Student: The target is phosphoenolpyruvate synthase regulatory protein from Lactococcus, possibly just one domain of it: MIISVFSYLRSASHQRTLNQTYFNRVAAIEFAVRYDDGKDPRGFKDADLVLLGISRTSKTPLSMYLANHNLKVANLPLLPEIPVPKEIYDVPKNKLIGLTTTISKLTDIRNNRLQALGLPEGSNYASIARIQGEINYANTIFEVLECPVINVDNRSIEEIAMLIQKKIRSSSSASFFSIPDIQMEVCLIT

The starting minibinder is: MSDSDKEVGLRFFEATKNLQGSKTEEEYKVIFRIFFNKYSDEDYSDEEIDEIYDEVKEIWDKQNQ

In silico complex, binder last:
Amino acid sequence: MIISVFSYLRSASHQRTLNQTYFNRVAAIEFAVRYDDGKDPRGFKDADLVLLGISRTSKTPLSMYLANHNLKVANLPLLPEIPVPKEIYDVPKNKLIGLTTTISKLTDIRNNRLQALGLPEGSNYASIARIQGEINYANTIFEVLECPVINVDNRSIEEIAMLIQKKIRSSSSASFFSIPDIQMEVCLIT
Amino acid sequence: MSDSDKEVGLRFFEATKNLQGSKTEEEYKVIFRIFFNKYSDEDYSDEEIDEIYDEVKEIWDKQNQ
Repeated sequence: MIISVFSYLRSASHQRTLNQTYFNRVAAIEFAVRYDDGKDPRGFKDADLVLLGISRTSKTPLSMYLANHNLKVANLPLLPEIPVPKEIYDVPKNKLIGLTTTISKLTDIRNNRLQALGLPEGSNYASIARIQGEINYANTIFEVLECPVINVDNRSIEEIAMLIQKKIRSSSSASFFSIPDIQMEVCLIT
Repeated sequence: MSDSDKEVGLRFFEATKNLQGSKTEEEYKVIFRIFFNKYSDEDYSDEEIDEIYDEVKEIWDKQNQ
């Protein structure tokens, strides 16, 4: 995987300056994939942004979208059975964003996913209690971390990214990214 | 292609659907290889992964007309 990116860069070495923005975008996406599942907490200190939330709060689509704009994004999936890594407490609060949803919306997303895979829905009452427990646990973590929380219901990835942009700008001296990414490159270099 | 591979591939297209128009298919295949190698249980060659990409893309496009 990483070898494929490096092989591509070596083959294009005489054109490196012309293609540097393209390769920087792929590198940010590699970061997002590497730190998507929260299992390697070393990524938190290198991230421009850490997204926290339970399953299906759009963490992965959102991190990929933001990485396309040259942000290094790490995700921390929240599960009641797994303590948050201690490294999260060393992340500046202005780099933390909690993502939340409603139990009704999460139930709909789960049933639609099962239908798309051809699996039966319908025996989900125990999972409703599980979903509520996950939401409650995540809210406890957001409260402890004092991080901003964004509800993802009925919002596009682009809308959520703009809300994140607003939260970071209001709590940070660093300039905020904008779309298209050229202006973000100037803002994030320092 | 296993059912697990299909699931991983469909996750990729769902996760990247909001990048449409910003990347070429060649760029998507590079990103797909990175994603698929992260989550697949099997050790596939790049050529095998590209074949999986094509198969899953057809399934995805059919489901999301």

Tutor: Every structure here, and every gain, loss or tie in binding, is a computational estimate rather than a measurement.

Student: What would you expect from E27→L + R33→E + N37→D?

Tutor: Expect much weaker binding, with no reliable placement on the target. In the binder's second helix, E27 rests against target Y22, while R33 and N37 have no steady partners. The latter two substitutions add negative charge, which may suit this partly acidic site poorly, but any of the three could be responsible.

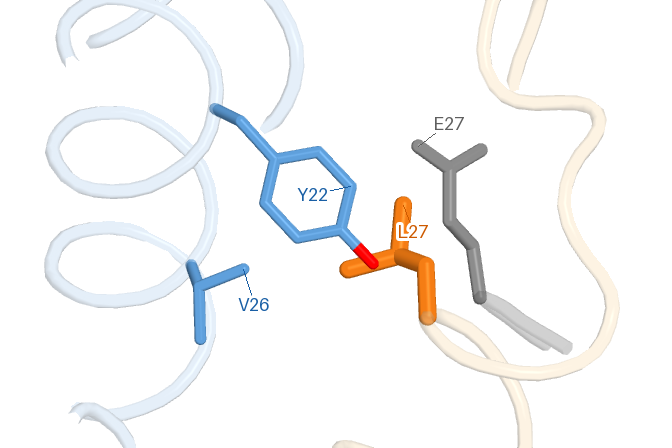
E27→L beside target Y22 and V26, with the old side chain gray, the new one orange and target residues blue. These views use one predicted model apiece and draw its polar contacts as dashes; only those that persist from model to model count as bonds in the text.

Student: Categorise D46→M: affinity-enhancing, reducing or neutral?

Tutor: Strongly affinity-reducing, by prediction, and the binding pose becomes uncertain. D46 sits in the binder's third helix without a steady target contact, so the contacts don't explain this.

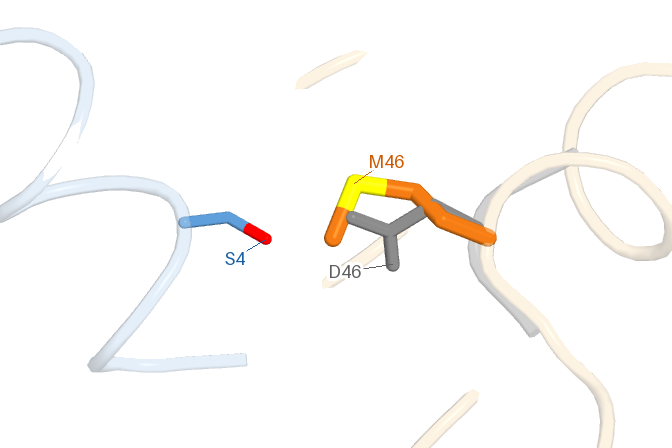
D46→M overlaid on the earlier design's pose, with target S4.

Student: Does the I31→E variant bind more tightly than the incumbent, our best design so far?

Tutor: No, far less tightly in the model, which finds no convincing pose. I31, in the second helix, lies against target I29. Putting a charge into that hydrophobic pairing is probably costly.

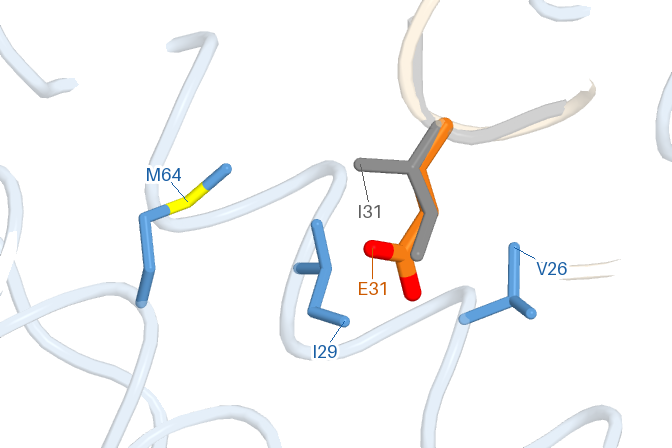
I31→E overlaid on the earlier design's pose, with target V26, I29 and M64.

Student: How does K23→Y look for binding?

Tutor: Promising: predicted binding improves greatly. The loop lysine hydrogen-bonds to target N68 but sits near the target's positive R25. Tyrosine keeps a hydrogen bond and also leans on N68, so it plausibly trades repulsion for packing. Elsewhere, binder R11 gains a salt bridge to target D36, and binder T16 meets target M64. This becomes the incumbent.

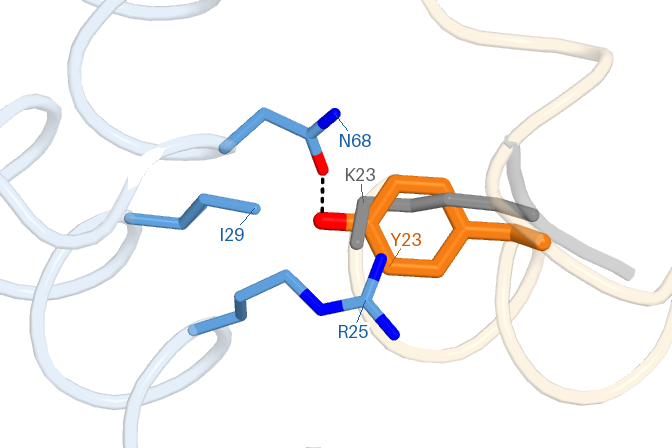
K23→Y with target R25, I29 and N68.

Student: Pick a word for binding with L19→Y: stronger or weaker?

Tutor: Weaker, by a wide computed margin, with no dependable pose. Loop residue L19 nestles against target M64, Y65 and N68. Tyrosine may be too bulky for that space.

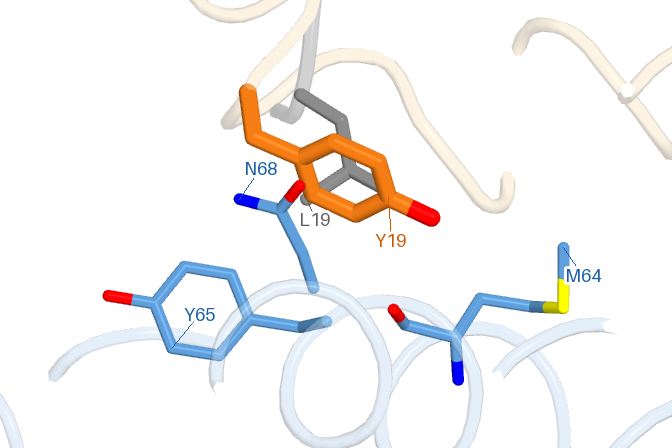
L19→Y with target M64, Y65 and N68.

Student: What would you expect from L19→N + S22→Y + F35→M?

Tutor: Expect far weaker binding and no settled pose. The binder loses L19's hydrophobic side chain and replaces S22, a small loop residue that hydrogen-bonds to target N68 and, through backbone, R25. Its second-helix F35 only grazes target V33 and T60. This round can't apportion the blame.

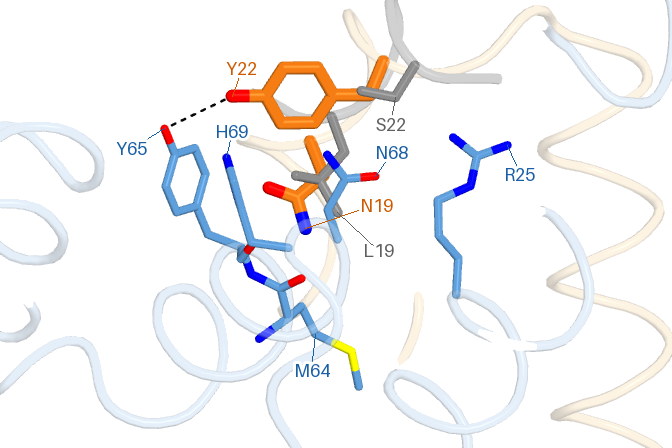
L19→N + S22→Y with target R25, M64, Y65, N68 and H69.

Student: How would you categorise L19→I + V30→T + I34→D?

Tutor: As sharply affinity-reducing in the prediction. In the second helix, I34 gives up packing with target E30 and V33, and the aspartate sits near E30's like charge. That is a plausible culprit, though not isolated. Binder I19 also misses target Y65, T30 loses valine's faint touch on target Y22, and binder Y23 stops packing against N68.

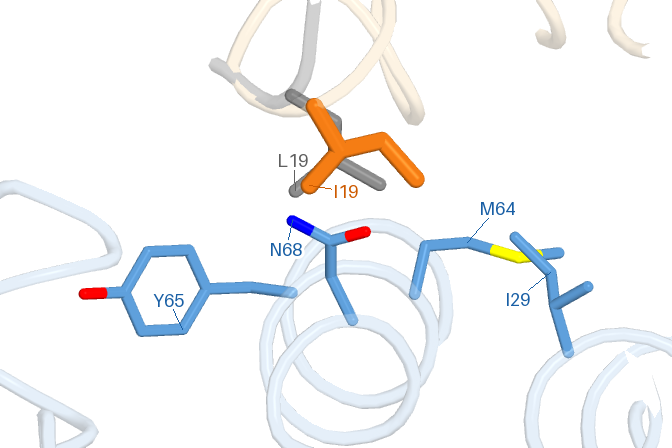
L19→I with target I29, M64, Y65 and N68.

Student: Does N18→K + E27→L + Y39→L bind more tightly than the incumbent?

Tutor: No, it is predicted to bind much less tightly, without a trustworthy pose. Loop residue N18 only brushes target I157 and E158, and E27 touches target Y22. Y39, in the second helix, lies against target D36 and hydrogen-bonds to it, a bond leucine's side chain cannot make. E27→L has now appeared in two losing combinations, but never alone.

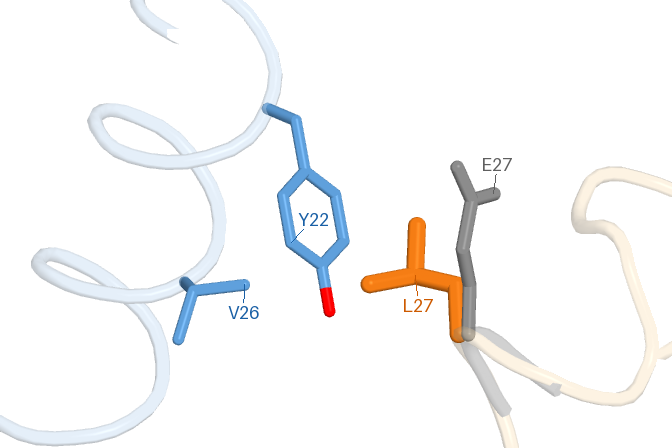
E27→L overlaid on the earlier design's pose, with target Y22 and V26.

Student: How does F13→W + S22→L + V56→F look?

Tutor: Poor; modelled binding deteriorates badly. Binder L22 touches target Y65 and N68 but loses serine's hydrogen bonds. Binder L19 slips off N68, although E27 gains a salt bridge to target R25. Positions 13 and 56, in the first and third helices, have no steady target contact before or after, but their added bulk might strain the fold.

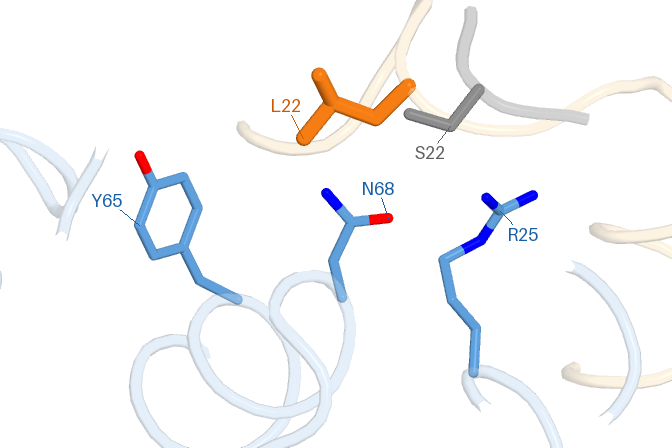
S22→L with target R25, Y65 and N68.

Student: Stronger or weaker with E27→Q?

Tutor: Stronger, says the prediction, and it becomes the incumbent. Glutamine rests on target Y22 just as glutamate does, so the contacts don't explain the gain. Perhaps a neutral, still polar side chain is easier to bury partly there.

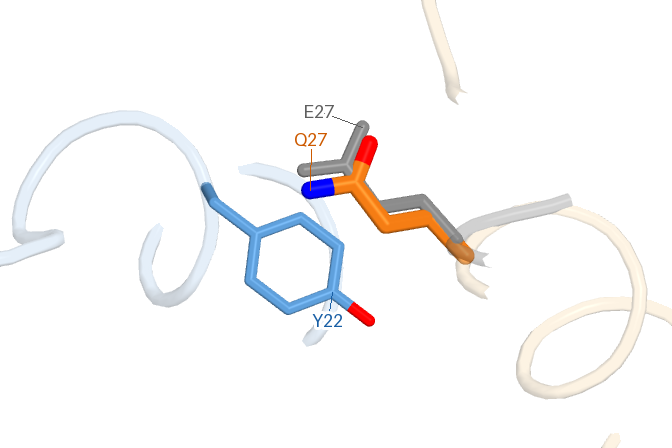
E27→Q with target Y22.

Student: What would you expect from T16→F + S22→Q + Y39→N?

Tutor: Expect much weaker binding. In the first helix, F16 keeps target M64 and adds I29. Binder Q22 keeps the N68 hydrogen bond but loses the one to R25. N39 only skims target V33, and target D36 loses both Y39 and its salt bridge with binder R11. Binder L19 leaves M64, K38 swaps its hydrogen bond to target R34 for packing, and Q27 gains a backbone hydrogen bond with target Y22. Losing the hold on D36 may outweigh the additions.

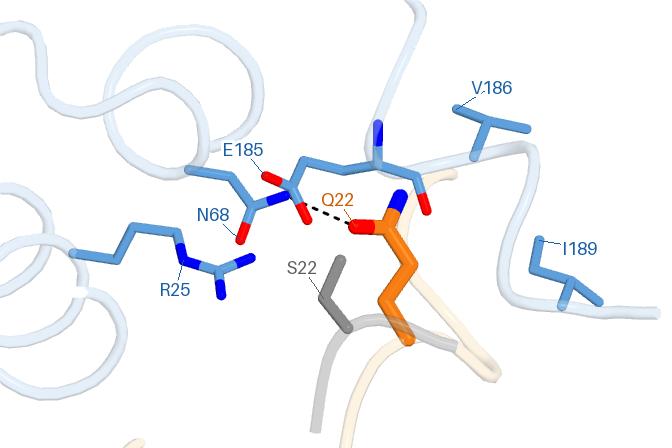
S22→Q with target R25, N68, E185, V186 and I189.

Student: Categorise D3→E + K6→R + L19→I.

Tutor: Affinity-enhancing, as computed, and all three carry forward. The first two preserve charge in the first helix and have no steady target contact. I19 keeps leucine's partners, target M64, Y65 and N68, while binder F35 now reaches M64. No single substitution earns the credit, but isoleucine evidently can fit, which shifts suspicion in round seven toward V30→T and I34→D.

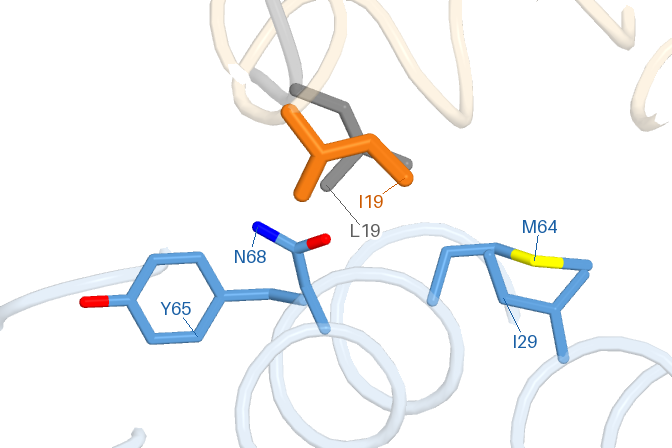
L19→I with target I29, M64, Y65 and N68.

Student: Does F35→M bind more tightly than the incumbent?

Tutor: No, far less tightly by prediction. The binder's F35 spans target V33 and M64, whereas methionine keeps only V33. A broad, rigid ring probably fills that gap better than a flexible chain.

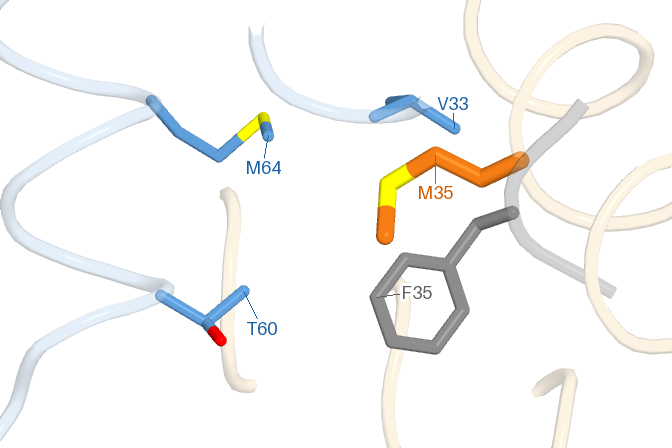
F35→M with target V33, T60 and M64.

Student: How does Y23→F look?

Tutor: Unremarkable, with predicted binding about unchanged, so the incumbent keeps tyrosine. Phenylalanine loses the hydrogen bond to target N68, still lies against target Y22, R25 and N68, and adds I29. That suggests the ring matters more than the hydroxyl.

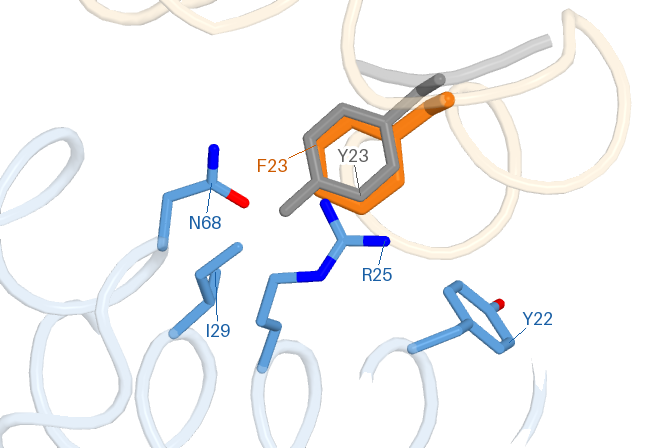
Y23→F with target Y22, R25, I29 and N68.

Student: Stronger or weaker with K38→I?

Tutor: Much weaker in the model. K38, in the second helix, touches target V33, hydrogen-bonds to the backbone of R34 and forms a salt bridge with D37. Isoleucine touches V33 and R34 but makes neither polar link. Binder R11 picks up D37, and V33 exchanges binder I34 for Y39, apparently without making up the loss.

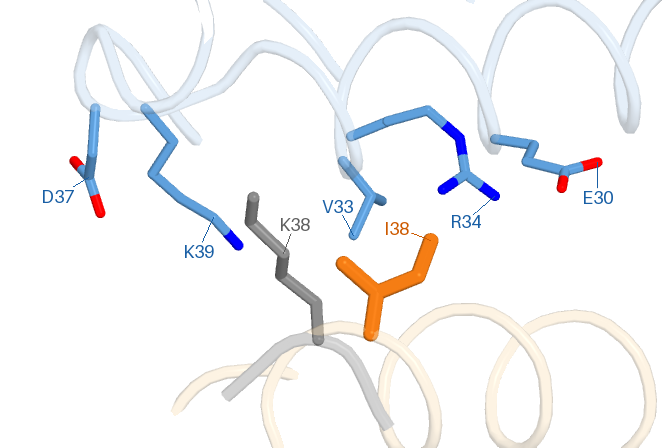
K38→I with target E30, V33, R34, D37 and K39.

Student: Which design comes out best overall?

Tutor: The one carrying D3→E + K6→R + L19→I + K23→Y + E27→Q. It has a confidently modelled interface and is predicted to bind far better than the start: MSESDREVGLRFFEATKNIQGSYTEEQYKVIFRIFFNKYSDEDYSDEEIDEIYDEVKEIWDKQNQ

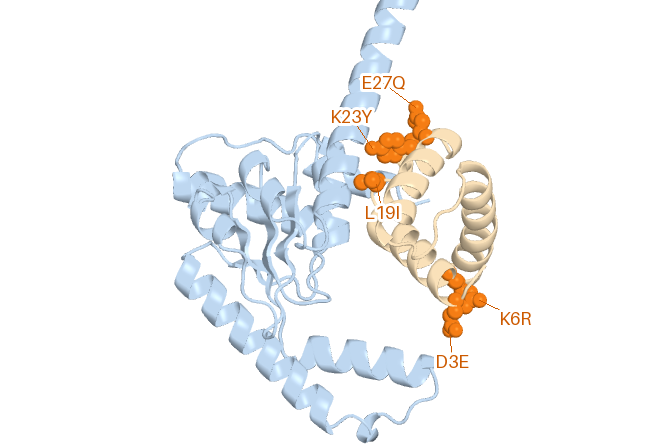
The final complex, with the target pale blue, the binder pale orange and side chains that differ from the start as orange spheres.

Student: So what does this target want from a binder?

Tutor: The predictions favor a hydrophobic centre with polar anchors on either side. In the centre, binder I31, I34 and F35 cover target I29, V33 and M64, with A15 and T16 against T60, P61 and M64.

In the binder's loop, they favor isoleucine or leucine at 19 and an uncharged aromatic ring at 23, beside target R25 and N68. Serine at 22 hydrogen-bonds to N68 and seems worth keeping, though it is only ever replaced in combinations. Nearby, glutamine at 27 suits target Y22. On the other side, binder K38 pairs with target D37, and Y39 with D36.

They disfavor acid at 31 and probably 34, lysine at 23, tyrosine at 19, methionine at 35 and isoleucine at 38. And as D46→M shows, a binder position without target contacts is not necessarily free to change.